# Nanobody mutations against a mycobacterial excisionase-family DNA binding domain

The target, an excisionase-family DNA binding domain from Mycobacteriaceae: MTVEANTLAAQIAALITAAQVATTPSPREPLVPTLFTVPEAAKHLRCAESTVWQLLRARELRSTRVGRRRFIPADAITEYLAGMSA

The starting nanobody: EVQLVESGGGLVQPGGSLRLSCAASGRTDSIGRDGWFRQAPGQEREFVALIFIILGRTDYSDSAKGRFTISRDNAKNTVYLQMNSLKPEDTGVYFCAAKLRGINSGDYWGQGTQVTVSS

Numbering runs sequentially along each chain, not by an antibody scheme. All structures and binding outcomes here were computed, not measured.

The site combined helical and loop residues of the target. The nanobody's CDR2 residues Phe52, Ile54 and Leu55 lay against target Cys47, Gln54, Leu55, Tyr80 and Leu81, while its Arg57 hydrogen-bonded to the target's Leu45 backbone. In CDR1, Ile31 met target Ala58, and the Gly32 backbone bonded to target Glu60.

Each trial modified the working design, the best so far, and was compared with it. Mutations always refer to the nanobody.

## The loops around target Glu60

Trial 1, with G32K, R57S and G102L, ranked far worse. The model could not place the nanobody reliably, leaving the cause open, though serine is probably too short to replace binder Arg57's backbone bond.

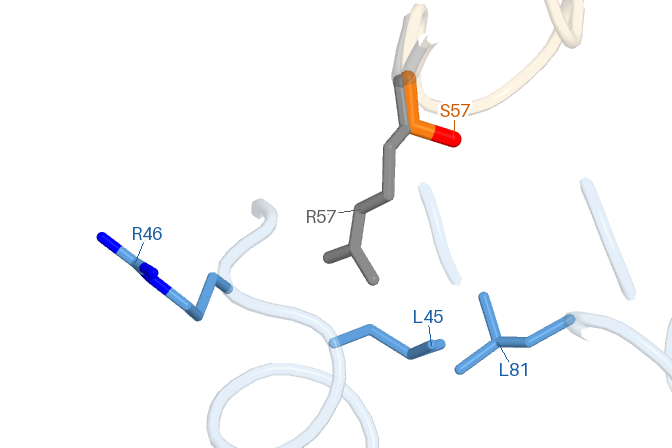
R57S overlaid near target Leu45 and Arg46, with the old side chain gray, the new one orange and target residues blue. In every panel, a dashed line is a polar contact in that particular model; the text follows the consensus of the predictions, so the two can differ.

Trial 2 combined L100I, R101T and D107Q and was predicted to bind more tightly. None of these positions had made steady contact before. In a shifted pose, binder Thr101 met target Glu60, and binder Gln107 lay against target Met84 while bonding to the Ser85 backbone. Binder Ile100 stayed clear, Gly32 lost its bond, and Arg33 gained bonds to the target's Tyr80 and Gly83 backbones. This became the working design.

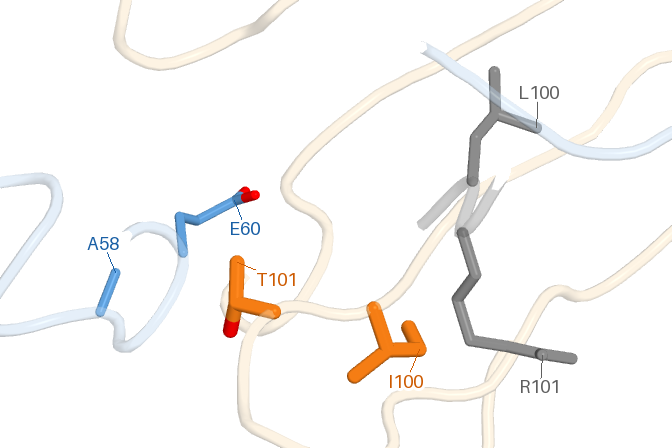
R101T and L100I near target Ala58 and Glu60, with the old binder overlaid.

In trial 3, G32R, L50F and F52Y were predicted to diminish binding greatly, and no dependable pose emerged. Binder Leu50 had fitted against target Gly83 and Met84, and binder Phe52 against Tyr80 and Leu81, so extra bulk may have crowded that surface.

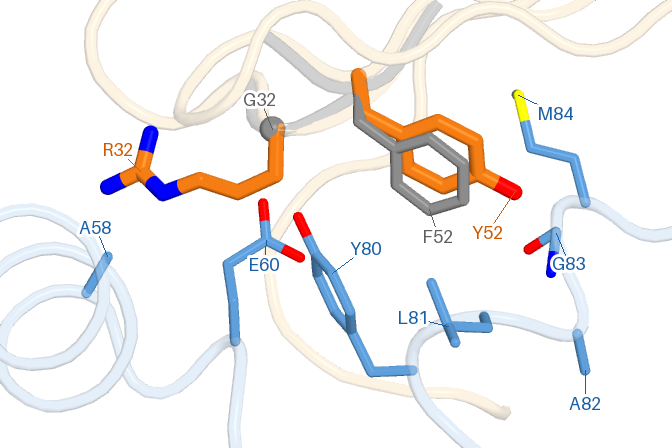
F52Y and G32R overlaid near target Glu60, Tyr80 and Leu81.

G32K, I54F and A98F ranked far worse in trial 4, again without a trustworthy pose. All enlarged residues at or near the interface, but their effects could not be separated.

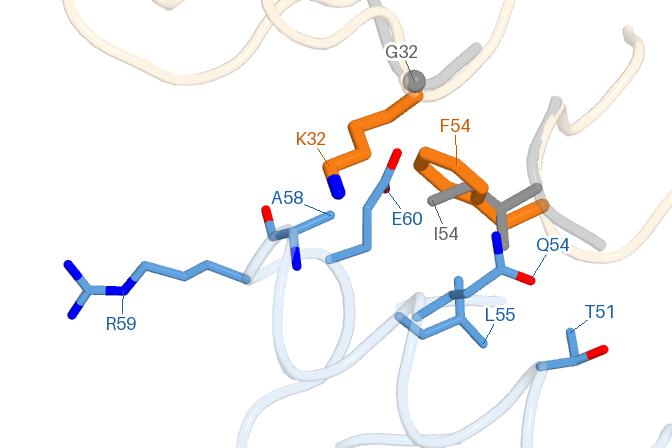
I54F and G32K overlaid near target Gln54, Leu55 and Glu60.

Trial 5 brought together R33K, I54F and T101V, which were predicted to be very harmful. Binder Lys33 lacked arginine's salt bridge to target Glu60 and its bond to Gly83. Binder Phe54 traded target Gln54 for Cys47, while binder Val101 touched target Ala58 as well as Glu60.

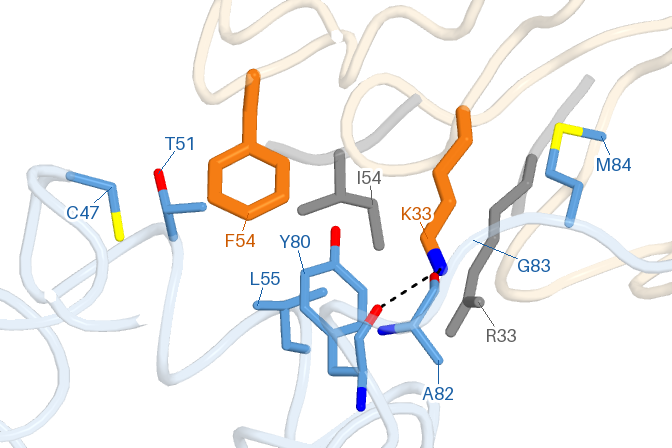
R33K and I54F near target Cys47, Leu55 and Tyr80.

## The target's C-terminal stretch

With D34F, L55I and Q107W, trial 6 was predicted to bind much more weakly. Binder Phe34 found no steady partner, binder Ile55 exchanged target Cys47 for Leu55, and binder Trp107 lacked glutamine's bond to target Ser85. Framework Phe37 also left target Ser85 and Ala86. New CDR3 bonds to target Arg59 and Glu60 apparently did not compensate.

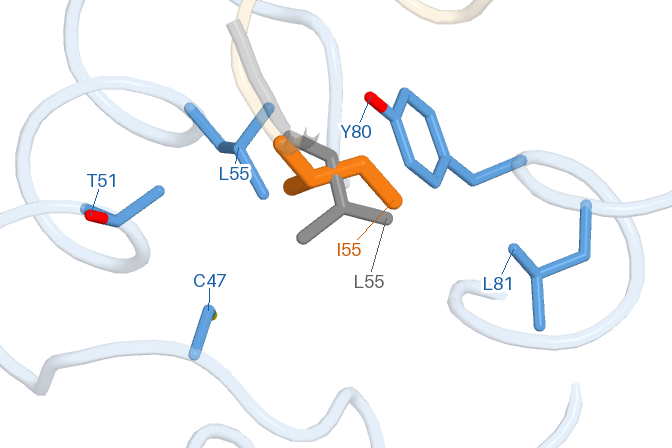
L55I near target Cys47, Leu55 and Tyr80, with the old binder overlaid.

Trial 7, carrying G35N, A98G and I103Y, ranked far worse and left the pose uncertain. The original residues had only grazed target Met84 or Arg59, so their contacts explained little.

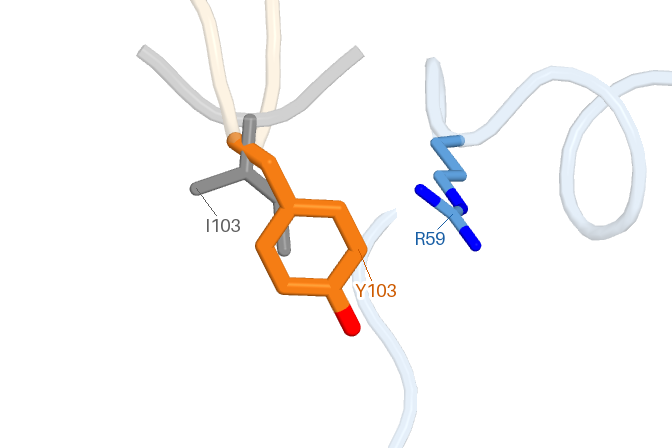
I103Y near target Arg59.

R33H, G35R and I54T were predicted to diminish binding sharply in trial 8, with no reliable complex to inspect. Binder position 35, close to target Met84, may have had little room for a side chain.

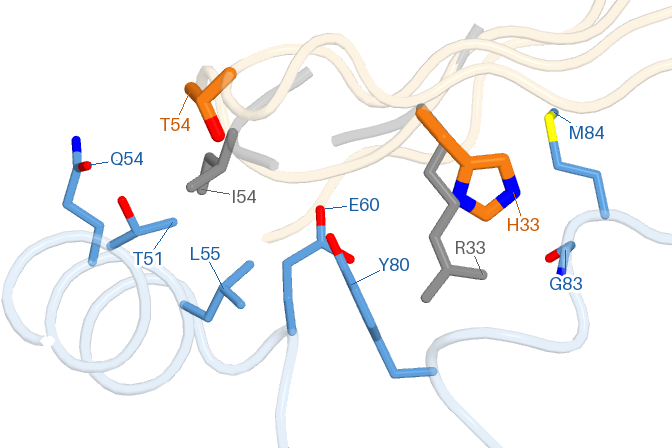
R33H and I54T overlaid near target Leu55, Glu60 and Tyr80.

Trial 9 tested R33K alone, and it was predicted to be helpful. Binder Lys33 kept the bond to the target's Tyr80 backbone and lay along Tyr80, Gly83 and Met84, but gave up the Glu60 salt bridge and the Gly83 bond. The contacts did not explain the gain, though they suggested the salt bridge was dispensable. The result also pointed to I54F or T101V as the likely trouble in trial 5. R33K joined the working design.

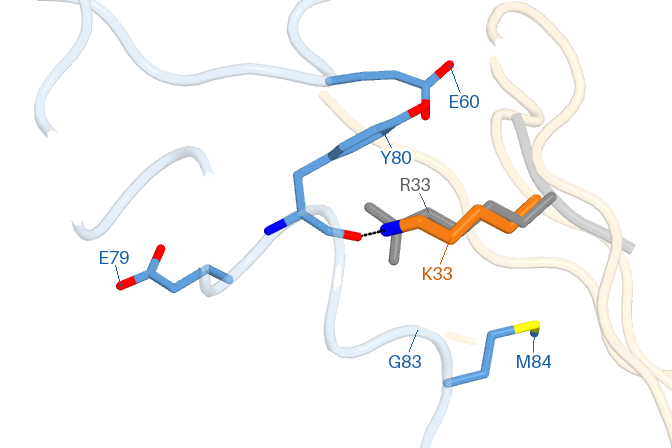
R33K near target Glu60, Tyr80, Gly83 and Met84.

In trial 10, K33E, D34L and Q107I ranked far worse, yielding no credible pose. Glutamate at binder position 33 may have been repelled by target Glu60 and nearby backbone carbonyls, and isoleucine could not supply binder Gln107's hydrogen bond.

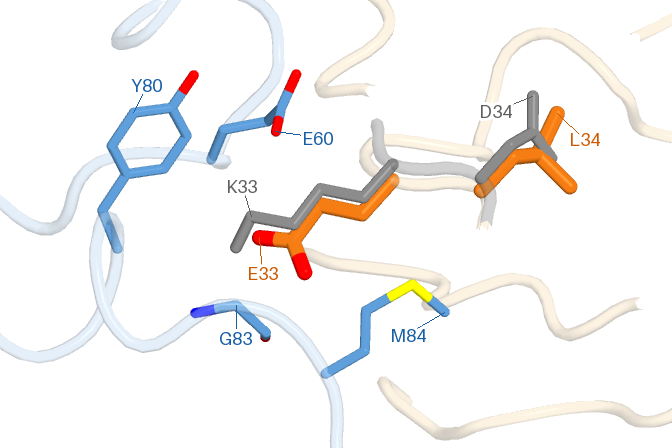
K33E and D34L overlaid near target Glu60, Tyr80 and Met84.

Trial 11 paired Q107I with T101K and N104D and was predicted to bind more weakly. Binder Lys101 lost the bond that threonine had by then formed to the target's Ala58 backbone, and gained no salt bridge to Glu60. Binder Ile107 kept target Met84 but lost the Ser85 bond, as tryptophan had. Binder position 104 remained out of contact.

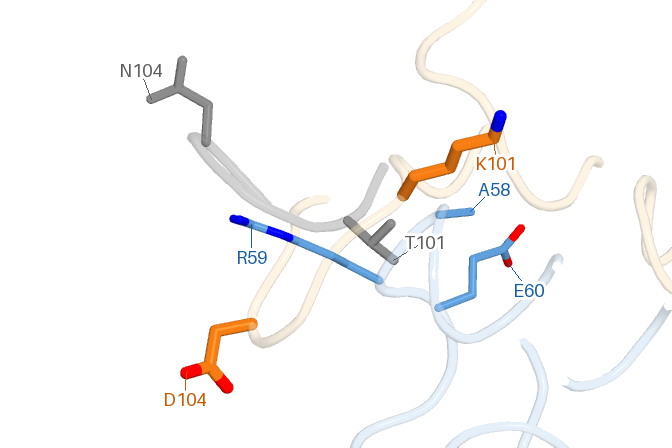
T101K and N104D near target Ala58, Arg59 and Glu60.

D34L, L50I and G106P were predicted to boost binding in trial 12. Their own contacts scarcely changed: binder Leu34 brushed target Met84, binder Ile50 still covered Gly83 and Met84, and binder Pro106 had no steady partner. Elsewhere, binder Lys33 gained a bond to target Gly83 and binder Phe52 reached that residue too, although binder Thr101 lost its bond to target Ala58. Proline may have stiffened CDR3, but no mutation could be credited individually. All three entered the working design.

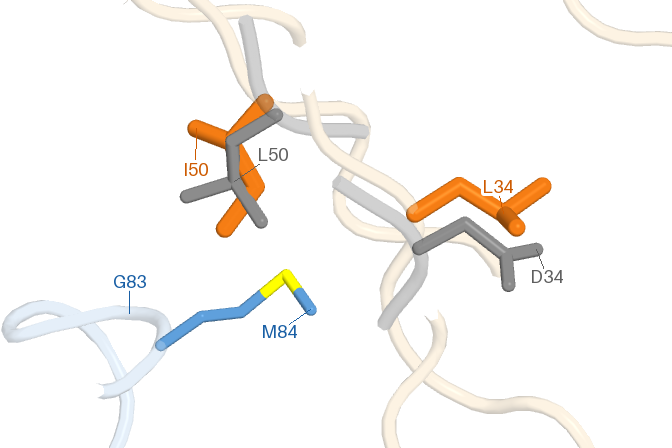
L50I and D34L near target Gly83 and Met84.

## The patch around target Cys47 and Tyr80

Trial 13, with I50L, F52L and L55G, was predicted to be very harmful. Binder Leu50 kept the same partners, but binder Leu52 lost target Leu81 and Gly83, and binder Gly55 lost Cys47 and Tyr80. The smaller residues probably left this hydrophobic patch poorly covered.

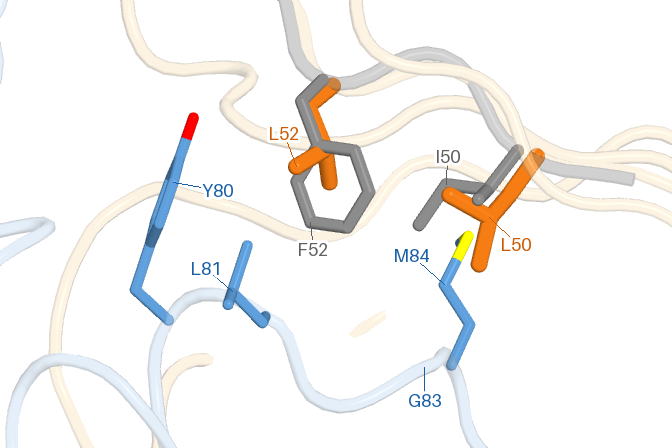
F52L and I50L near target Tyr80, Leu81, Gly83 and Met84.

L34Q, L55F and I103A ranked worse in trial 14. Binder Phe55 added contacts with target Leu45 and Leu81, and binder Lys33 formed a salt bridge to Glu60. However, binder Ala103 lost isoleucine's contact with target Arg62 and its backbone bond to Arg59, while binder Gly102 lost its bond to Ala58. Loosening CDR3 may have outweighed the gains.

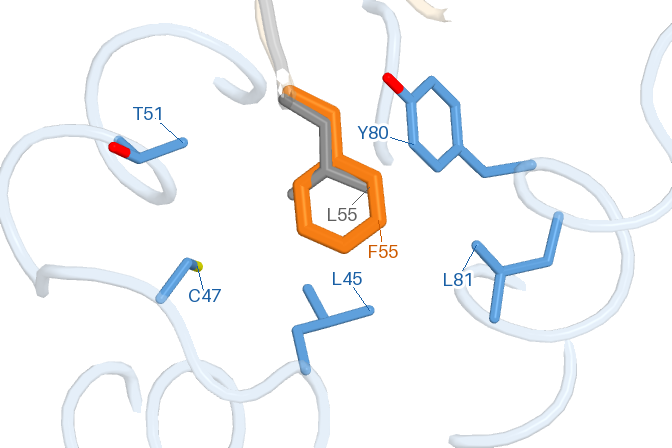
L55F near target Leu45, Cys47, Tyr80 and Leu81.

Trial 15 introduced L55A, K99E and G102P and was predicted to bind more weakly. Binder Ala55 no longer reached target Cys47, and binder Glu99 put a negative charge near target Glu60. Binder Pro102, lacking a backbone NH, lost glycine's bonds to target Ala58 and Glu60.

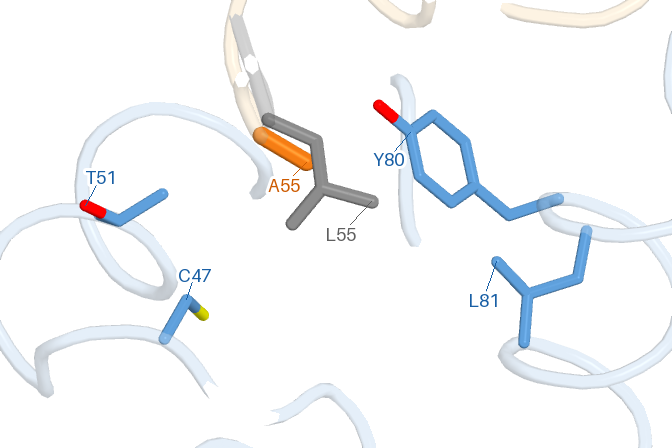
L55A near target Cys47 and Tyr80.

K33N alone, in trial 16, was predicted to be harmless, ranking about the same. Binder Asn33 touched only target Met84, so lysine's bonds to the Tyr80 and Gly83 backbones seemed less important than they looked. The working design kept lysine.

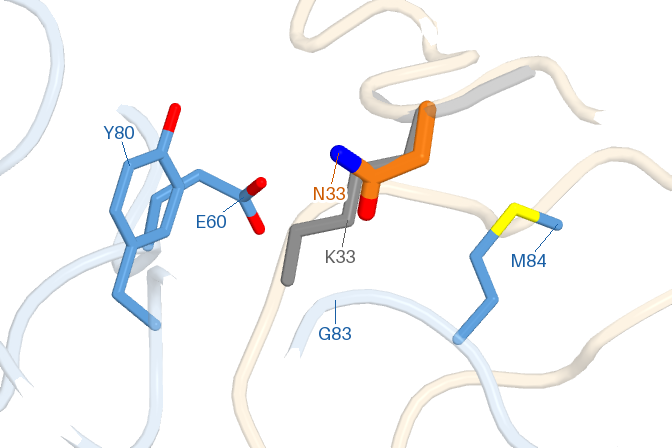
K33N near target Tyr80, Gly83 and Met84.

Trial 17, with G32D, I54L and L55A, was predicted to bind far more weakly. Binder Asp32 bonded to target Tyr80 but pressed against the like-charged Glu60. Binder Leu54 lost target Gln54, and binder Ala55 again lost Cys47. Backbone-directed bonds from binder Lys33 and Arg57 were also lost.

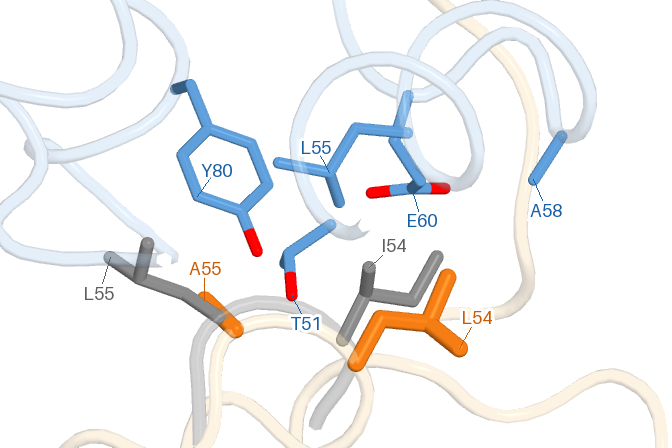
I54L and L55A near target Leu55 and Tyr80, with the old binder overlaid.

## What this target wants from a binder

The best design came from trial 12 and carried R33K, D34L, L50I, L100I, R101T, G106P and D107Q. It ranked far better than the start, with a confidently predicted interface.

Its sequence: EVQLVESGGGLVQPGGSLRLSCAASGRTDSIGKLGWFRQAPGQEREFVAIIFIILGRTDYSDSAKGRFTISRDNAKNTVYLQMNSLKPEDTGVYFCAAKITGINSPQYWGQGTQVTVSS

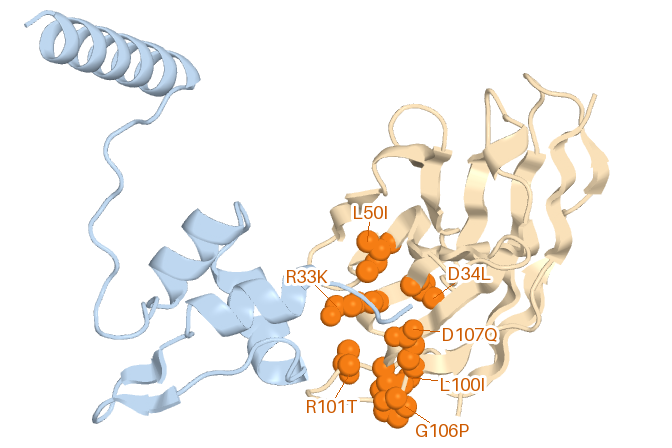
The final complex, with the target pale blue, the binder pale orange and mutated side chains as orange spheres.

The predictions favored hydrophobic CDR2 side chains, namely Ile50, Phe52, Ile54 and Leu55, over the surface running from target Cys47 and Leu55 to Tyr80, Leu81 and Met84. Binder Arg57 bonded to the target's Leu45 and Arg46 backbones alongside.

Along target Ala58 to Arg62, they favored a compact binder Thr101, with Gly102 and Ile103 supplying backbone hydrogen bonds. At the target's C-terminus, binder Gln107 offered both contact with Met84 and a bond to Ser85, supported by framework Phe37 and Trp109. Binder position 33 did better with lysine than arginine, and asparagine served about as well as lysine.

The predictions argued against acidic residues near target Glu60, replacing binder Gly32 or Gly35, and shrinking or reshaping the CDR2 hydrophobic residues at 52, 54 and 55. Those warnings came from combined mutations, so each is less certain than the single-mutation results at position 33.